# Shaping a minibinder against TRAIL

The target was tumor necrosis factor ligand superfamily member 10 (TRAIL), from a jawed vertebrate, and the starting design was a 71-residue minibinder.

Target sequence: MTQSPSAHLTIRSPAPHDPALFRFHQSCRHLLHWDVGSGFSHIHNMTMRHGKLQASQPGRYYIYSQTYFRYQQQQHSDEGPGSERQLVQCVHKKTSYASPTLLMKAVGTKCWAAEAEYGLNSLYQGGLFELKAGDEIFVTVSDPDVIDTNGDSSYFGSFRLDL

Starting sequence: GEMSFISTVNAIQISKDELELRVNIEFLIDGKVVGKKTVKIKVPASISFEEIDEIKNKEIDKFFEELLKEH

The predicted pose of the binder on its target:
Amino acid sequence: MTQSPSAHLTIRSPAPHDPALFRFHQSCRHLLHWDVGSGFSHIHNMTMRHGKLQASQPGRYYIYSQTYFRYQQQQHSDEGPGSERQLVQCVHKKTSYASPTLLMKAVGTKCWAAEAEYGLNSLYQGGLFELKAGDEIFVTVSDPDVIDTNGDSSYFGSFRLDL
Amino acid sequence: GEMSFISTVNAIQISKDELELRVNIEFLIDGKVVGKKTVKIKVPASISFEEIDEIKNKEIDKFFEELLKEH
């Protein structure tokens, strides 16, 4: 019996900026790349290419990602938060030649721990979406440089439901 | 129908040795929020990332248990 399509991929460290990509969404413009070969990663009946996970079979897929942001404390008054203090994770779908569709968007606000060396935010999203054969899914973020790339804290995955 | 949920955790300093975790959970059907919860939990500033994830997952479980009881 053939196993259902599935993938769970941890973040690649360090990820270079991909200059070939145009803007996907103004608040989350940076495509993330994922490690296929690490011991925490697996992939079956799906293909990872250029940061995009492709479904070879149609169906209803659970699609999820967690990005774990860890950033150095910056000097800010309690009265001076700004819009640059938002962290954004977006998950997209691209069908053939169409422009990508935004599937999910999570927003977190950076917060400063006065006595800690680092601040942190964890953004997780997951949902059920229909994919056609050949559809690609991928993750973009606002701030790739502050993602914790050690261990298995940040990941991207999907599996087809066997209904 | 398309279903999704979002869970985020922010750590906010409330004293020298204490953080407040703000766990935000939203459940969506066809892009529309149908359930939403924010939980504030005081923790030691020395808390590990693994412990924060455990707290998040516990609150997600509670959220869906409560949501299912509304039927």

All structures and binding outcomes here are predictions from modeled interfaces, not measurements.

The binder laid its first strand alongside a target strand. Binder Met3, Phe5, Ser7 and Val9 made backbone hydrogen bonds with target Leu128, Gly126, Tyr124 and Ser122, respectively. From the binder's helix, Phe49 rested against target Tyr68, Arg70 and Leu120, while Lys56 hydrogen-bonded to target Gln66.

Each design mutated the incumbent, the best binder so far, and was compared with it.

## Design 1: Ser4→Gly/Asn10→Phe/Gln13→Leu

Predicted binding was far weaker with these three strand mutations. Ser4 had rested on target Met104 and Asn10 had hydrogen-bonded to target Asn121, whereas Gln13 was peripheral. The mutant could not be placed reliably. Glycine may have loosened the strand, but no single mutation could be blamed.

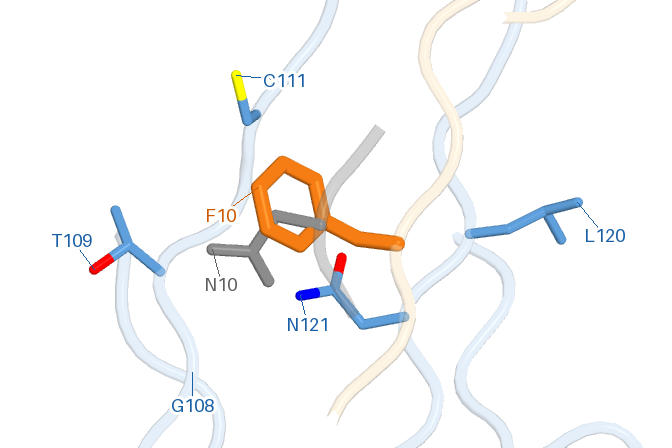
Asn10→Phe near target Thr109, Cys111 and Asn121, with the old side chain gray, the new one orange and target residues blue. Here and below, any dashes link polar atoms that lie close in one sampled model; the text goes by what most predictions agree on, which may be fewer bonds.

## Design 2: Ile12→Ser

This mutation was predicted to be harmless. Isoleucine had packed against target Cys111, which the smaller serine only grazed, suggesting that this contact contributed little. The incumbent stayed.

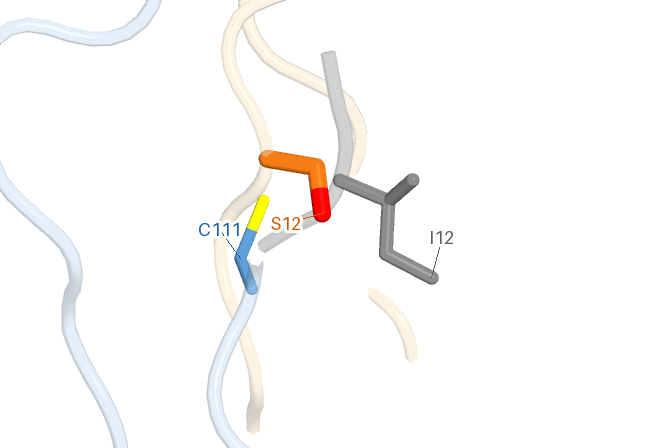
Ile12→Ser beside target Cys111.

## Design 3: Phe5→His/Gln13→Leu

The pair ranked far lower. Phe5 had lain against target Tyr124 within the paired strand, and no convincing complex formed without it. Histidine's smaller, more polar ring may suit that surface poorly, although Leu13 could also have contributed.

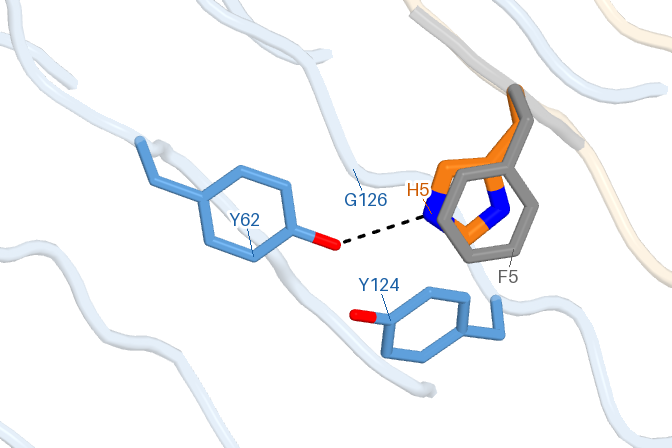
Phe5→His with target Tyr62, Tyr124 and Gly126.

## Design 4: Glu2→Arg/Phe5→Arg/Ile52→Leu

These mutations were predicted to impair binding severely. Glu2, in the opening loop, had touched target Phe129, and helix residue Ile52 had hardly reached the target. The binding mode became uncertain, plausibly because a charged arginine replaced the ring against target Tyr124.

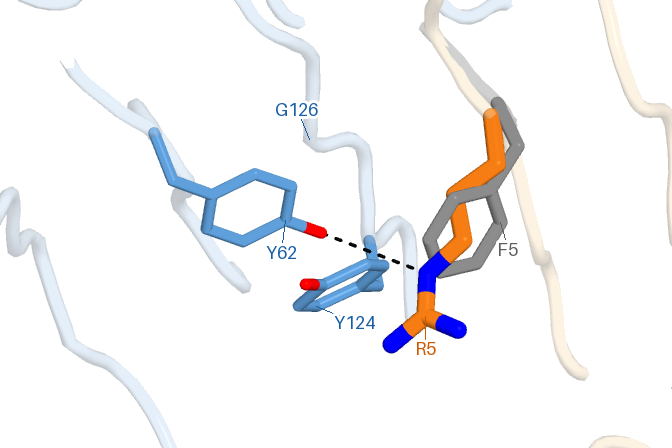
Phe5→Arg with target Tyr62, Tyr124 and Gly126.

## Design 5: Phe5→Ser/Ala11→Ser

The two serines were predicted to be very harmful. They replaced nonpolar side chains that had packed on target Tyr124 and Leu120, and no dependable pose remained. Every replacement of Phe5 had now fared badly, suggesting a need for its hydrophobic ring, though none was tested alone.

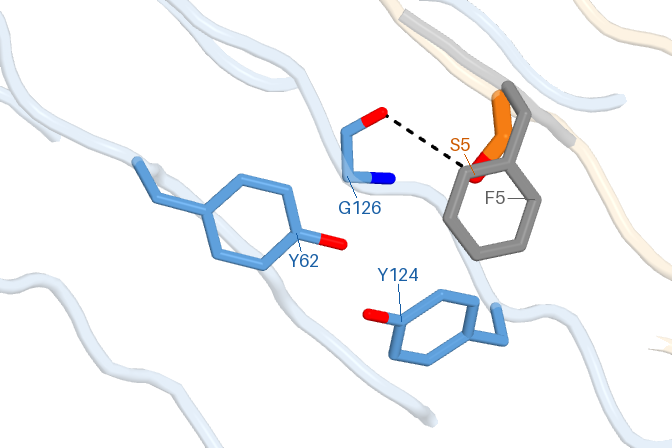
Phe5→Ser with target Tyr62, Tyr124 and Gly126.

## Design 6: Thr8→Tyr

The design ranked lower. Both side chains packed on target Leu123, so the contacts offered no clear explanation. Threonine's compact, β-branched shape may have suited the strand better.

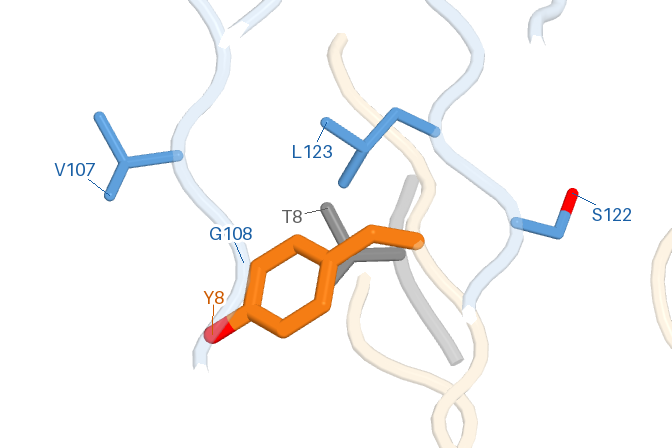
Thr8→Tyr near target Val107, Ser122 and Leu123.

## Design 7: Ile12→Leu/Phe49→Leu/Ile52→Met

Predicted binding was essentially unchanged. Leu12 kept target Cys111 and reached Ala113. On the helix, Leu49 retained target Tyr68 and gained Ser153 but left Arg70 and Leu120, while Met52 settled against Leu120. Gains and losses may have balanced, and the starting design remained the incumbent.

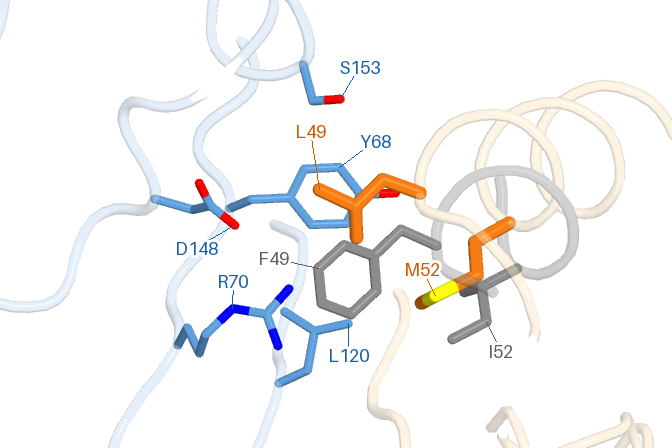
Phe49→Leu/Ile52→Met near target Tyr68, Arg70, Leu120 and Ser153.

## Design 8: Ser4→Ile

This mutation was predicted to boost binding. Serine had contacted target Met104, whereas isoleucine packed on both Met104 and Phe129. A branched hydrocarbon favors strand geometry and probably covered this nonpolar patch better. Elsewhere, binder Asn10 gained a hydrogen bond to the backbone of target Thr109, and binder Ile6 eased away from target Ala106. The design became the incumbent.

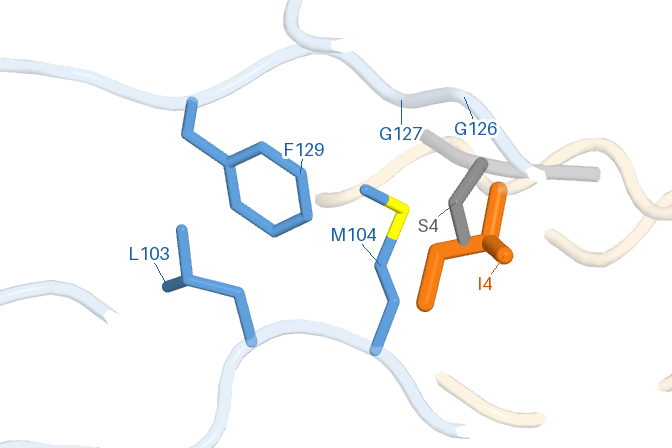
Ser4→Ile beside target Met104 and Phe129.

## Design 9: Gln13→Arg/Lys56→Tyr

Together these were predicted to diminish binding. Position 13 exchanged packing on target Ala116 for a salt bridge with Glu117. Position 56 lost its hydrogen bond to target Gln66, instead packing on Tyr68 and bonding to Ser122. The binder also adopted a different pose, so these attractive contacts were not simple additions to the old interface.

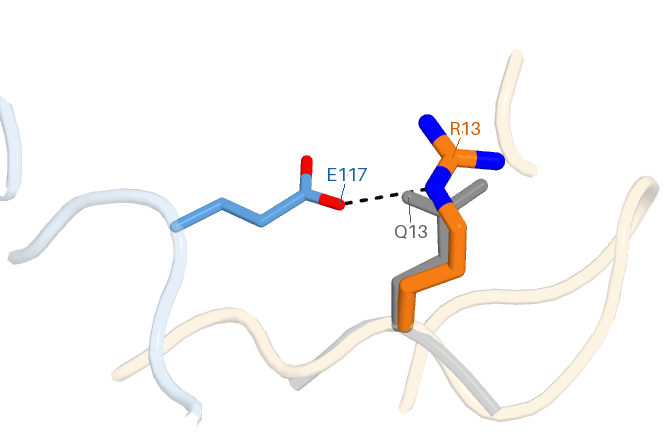
Gln13→Arg near target Glu117, with the old binder overlaid on the new pose.

## Design 10: Val9→Asn

Predicted binding was much weaker. Asparagine preserved the backbone pairing with target Ser122 and even added a hydrogen bond to that residue. It is a poorer strand former than valine, however, and sheltering its amide from water may have cost more than the bond repaid.

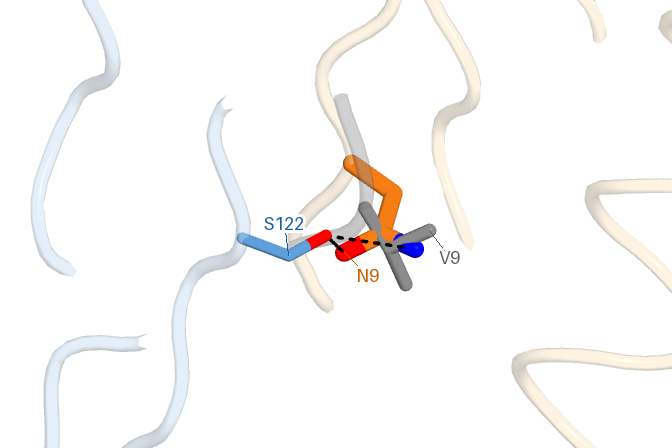
Val9→Asn beside target Ser122.

## Design 11: Ile6→Tyr/Gln13→Ala/Phe49→Ser

This combination was predicted to improve binding greatly. Ile6 had only brushed the target, but tyrosine's broad ring packed on target Ala106 and Gln125. Ala13 kept the contact with target Ala116, while Ser49 stayed against target Tyr68 and hydrogen-bonded to Ser153. Binder Asn10 lost its bond to target Thr109. Fuller strand packing and a polar helix contact could both have helped, and all three mutations entered the incumbent.

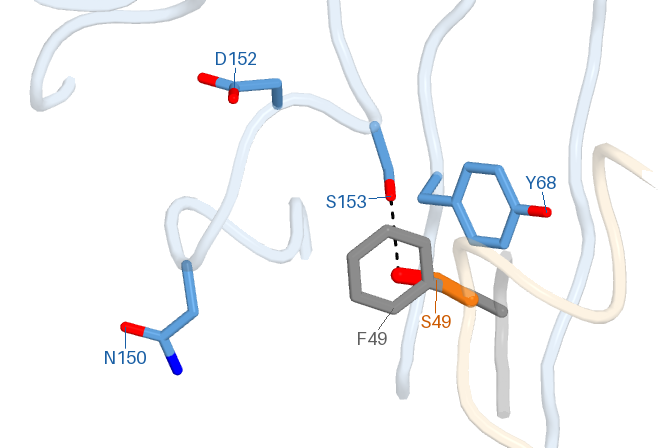
Phe49→Ser near target Tyr68, Asp152 and Ser153.

## Design 12: Ser7→Val/Ser49→His

The pair was predicted to be harmless. Val7 maintained backbone pairing with target Tyr124 and added packing against it. His49 touched target Tyr68, Asp148 and Ser153, with the hydrogen bond moving from Ser153 to Asp148. Binder Lys56 also bonded to target Ser122. The extra contacts brought no clear advantage, and the incumbent stood.

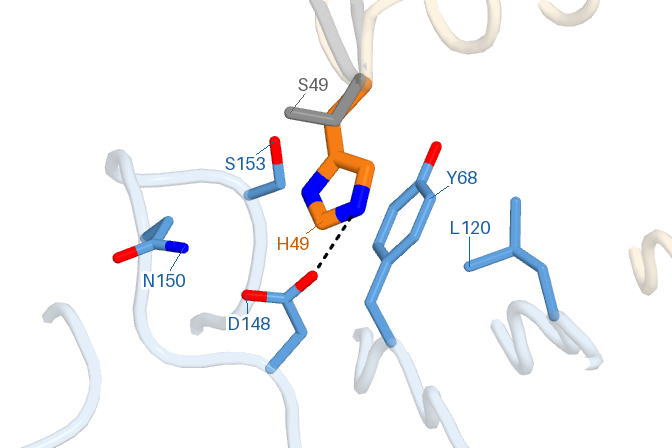
Ser49→His near target Tyr68, Asp148 and Ser153.

## Design 13: Glu2→Arg/Ala13→Glu

This design ranked level with the incumbent and was not kept. Glu2 had by then only grazed the target, whereas Arg2 packed on target Phe129 and bonded to the Leu103 backbone. Glu13 retained target Ala116 and bonded to the Glu117 backbone. At the strand's ends, water probably competed well for such bonds.

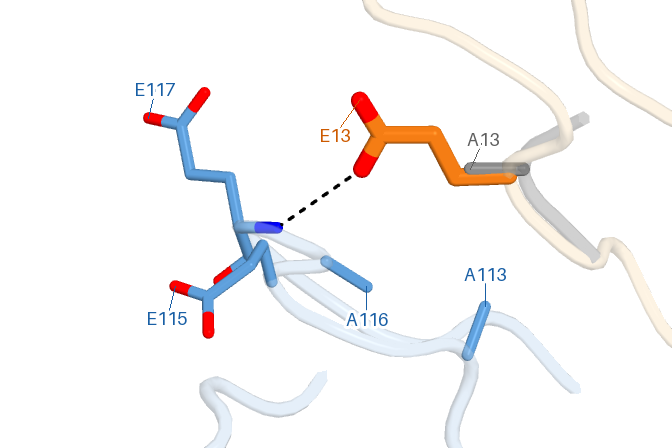
Ala13→Glu near target Ala113, Ala116 and Glu117.

## Design 14: Asn10→Gly/Ala13→Ile/Lys56→Ala

These mutations were predicted to be harmful. Gly10 lost the hydrogen bond to target Asn121, and Ala56 lost the one to target Gln66, making no lasting contact. Ile13 added target Ala113, binder Gly1 bonded to target Arg60, and binder Ser7 packed on target Tyr124. Those gains apparently could not offset trimming two interface side chains.

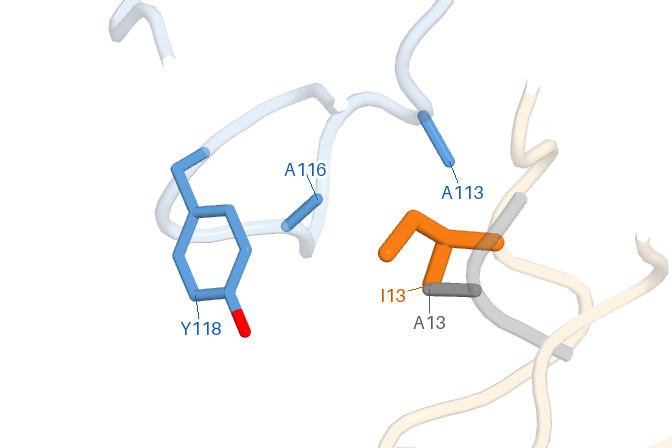
Ala13→Ile near target Ala113, Ala116 and Tyr118.

## Design 15: Gly1→Met/Ile4→His

Predicted binding was weaker. Position 1 remained marginal, while His4 kept target Phe129 but lost Met104. Binder Asp53 also switched its hydrogen bond from target Tyr68 to Ser153. Poorer coverage of the nonpolar patch was a likely cause, consistent with the earlier gain from Ile4.

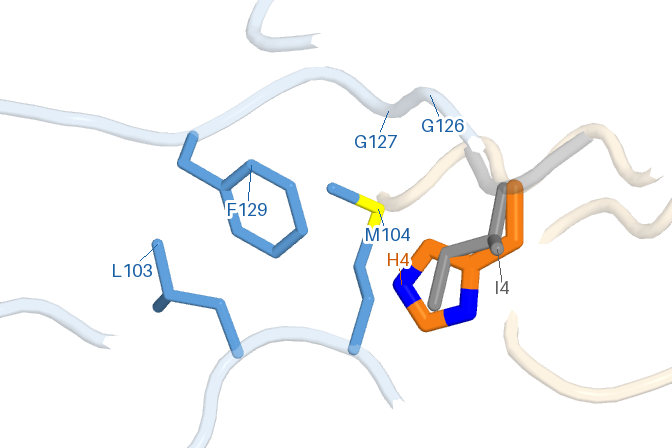
Ile4→His beside target Met104 and Phe129.

## Design 16: Ser7→Trp

Tryptophan was predicted to diminish binding sharply. Ser7 had paired with the backbone of target Tyr124, and the mutant found no credible placement. Since valine had been tolerated here, the large indole probably lacked room.

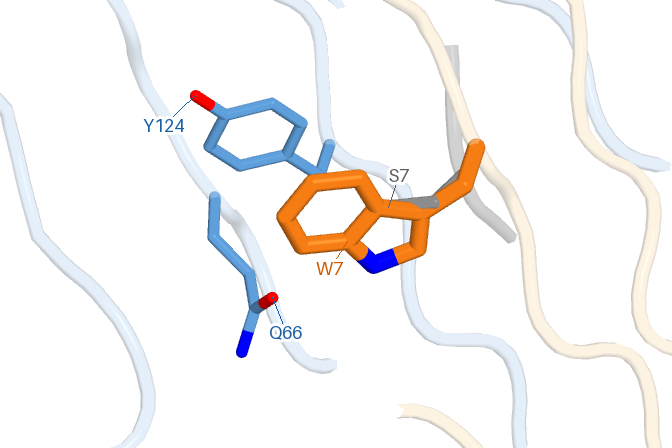
Ser7→Trp near target Gln66 and Tyr124.

## Design 17: Tyr6→Ile/Ala11→His

The design ranked far lower. Ile6 gave up firm packing on target Ala106 and Gln125. His11 preserved alanine's packing and backbone bond with target Leu120 and also reached Tyr68. The lost ring, crowding by histidine, or both could have been responsible.

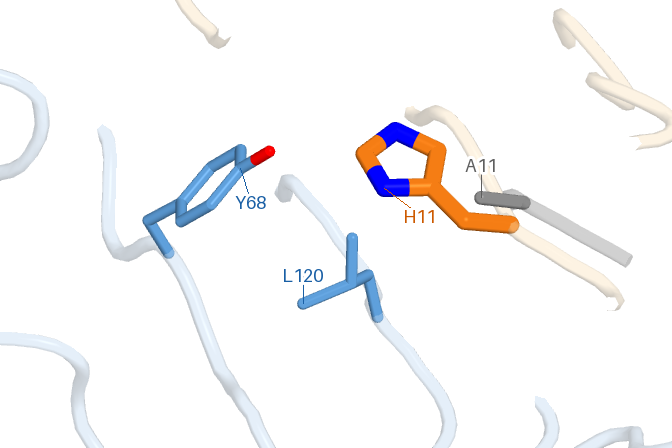
Ala11→His near target Tyr68 and Leu120.

## Design 18: Asn10→Leu/Ser49→His

The pair was predicted to be helpful. Leu10 traded the hydrogen bond with target Asn121 for nonpolar packing on Cys111. His49 kept the bond to target Ser153 while packing on Tyr68, Asp148 and Ser153. Histidine had brought no net gain alongside Val7, hinting that leucine mattered, but neither mutation was isolated. Both were retained.

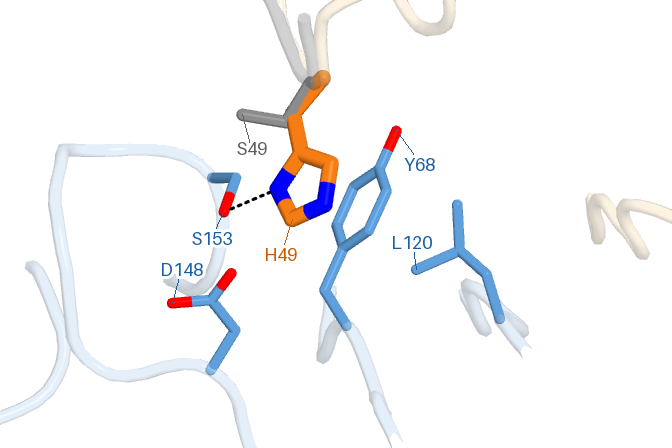
Ser49→His near target Tyr68, Leu120, Asp148 and Ser153.

## The final design

Design 18 was the best overall, carrying Ser4→Ile/Ile6→Tyr/Asn10→Leu/Gln13→Ala/Phe49→His. It ranked far higher than the start, and its interface was predicted with confidence.

Final sequence: GEMIFYSTVLAIAISKDELELRVNIEFLIDGKVVGKKTVKIKVPASISHEEIDEIKNKEIDKFFEELLKEH

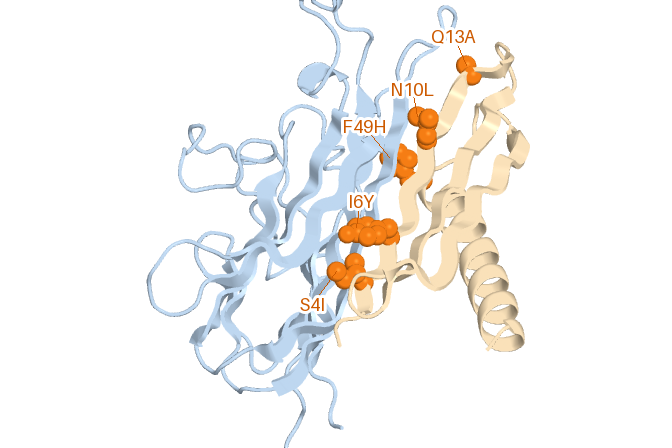
The final complex, with the target pale blue, the binder pale orange and side chains differing from the start as orange spheres.

## What this target wants

The predictions favored a continuous binder strand whose positions 3, 5, 7, 9 and 11 paired with the target backbone from Leu128 to Leu120. They supported a branched hydrophobe at binder position 4, over target Met104 and Phe129, along with valine at 9, threonine at 8 and a small residue at 7. With less certainty, because mutations came together, they favored Phe5 against target Tyr124, Tyr6 against target Ala106 and Gln125, Leu10 against target Cys111, and Ala11 against target Leu120.

On the binder's helix, the best designs placed serine or histidine at 49, bonded to target Ser153. The final one also had Asp53 bonded to target Gln66 and Tyr68, and Lys56 to target Gln66. Binder positions 2, 12 and 13 appeared more permissive.

The predictions argued against bulky rings at 7 and 8 and asparagine at 9, and more tentatively against glycine in the strand, polar replacements at 4, 5 and 11, and losing Lys56. Extra hydrogen bonds were no guarantee of stronger predicted binding, whereas close nonpolar packing along an intact strand accompanied every improvement.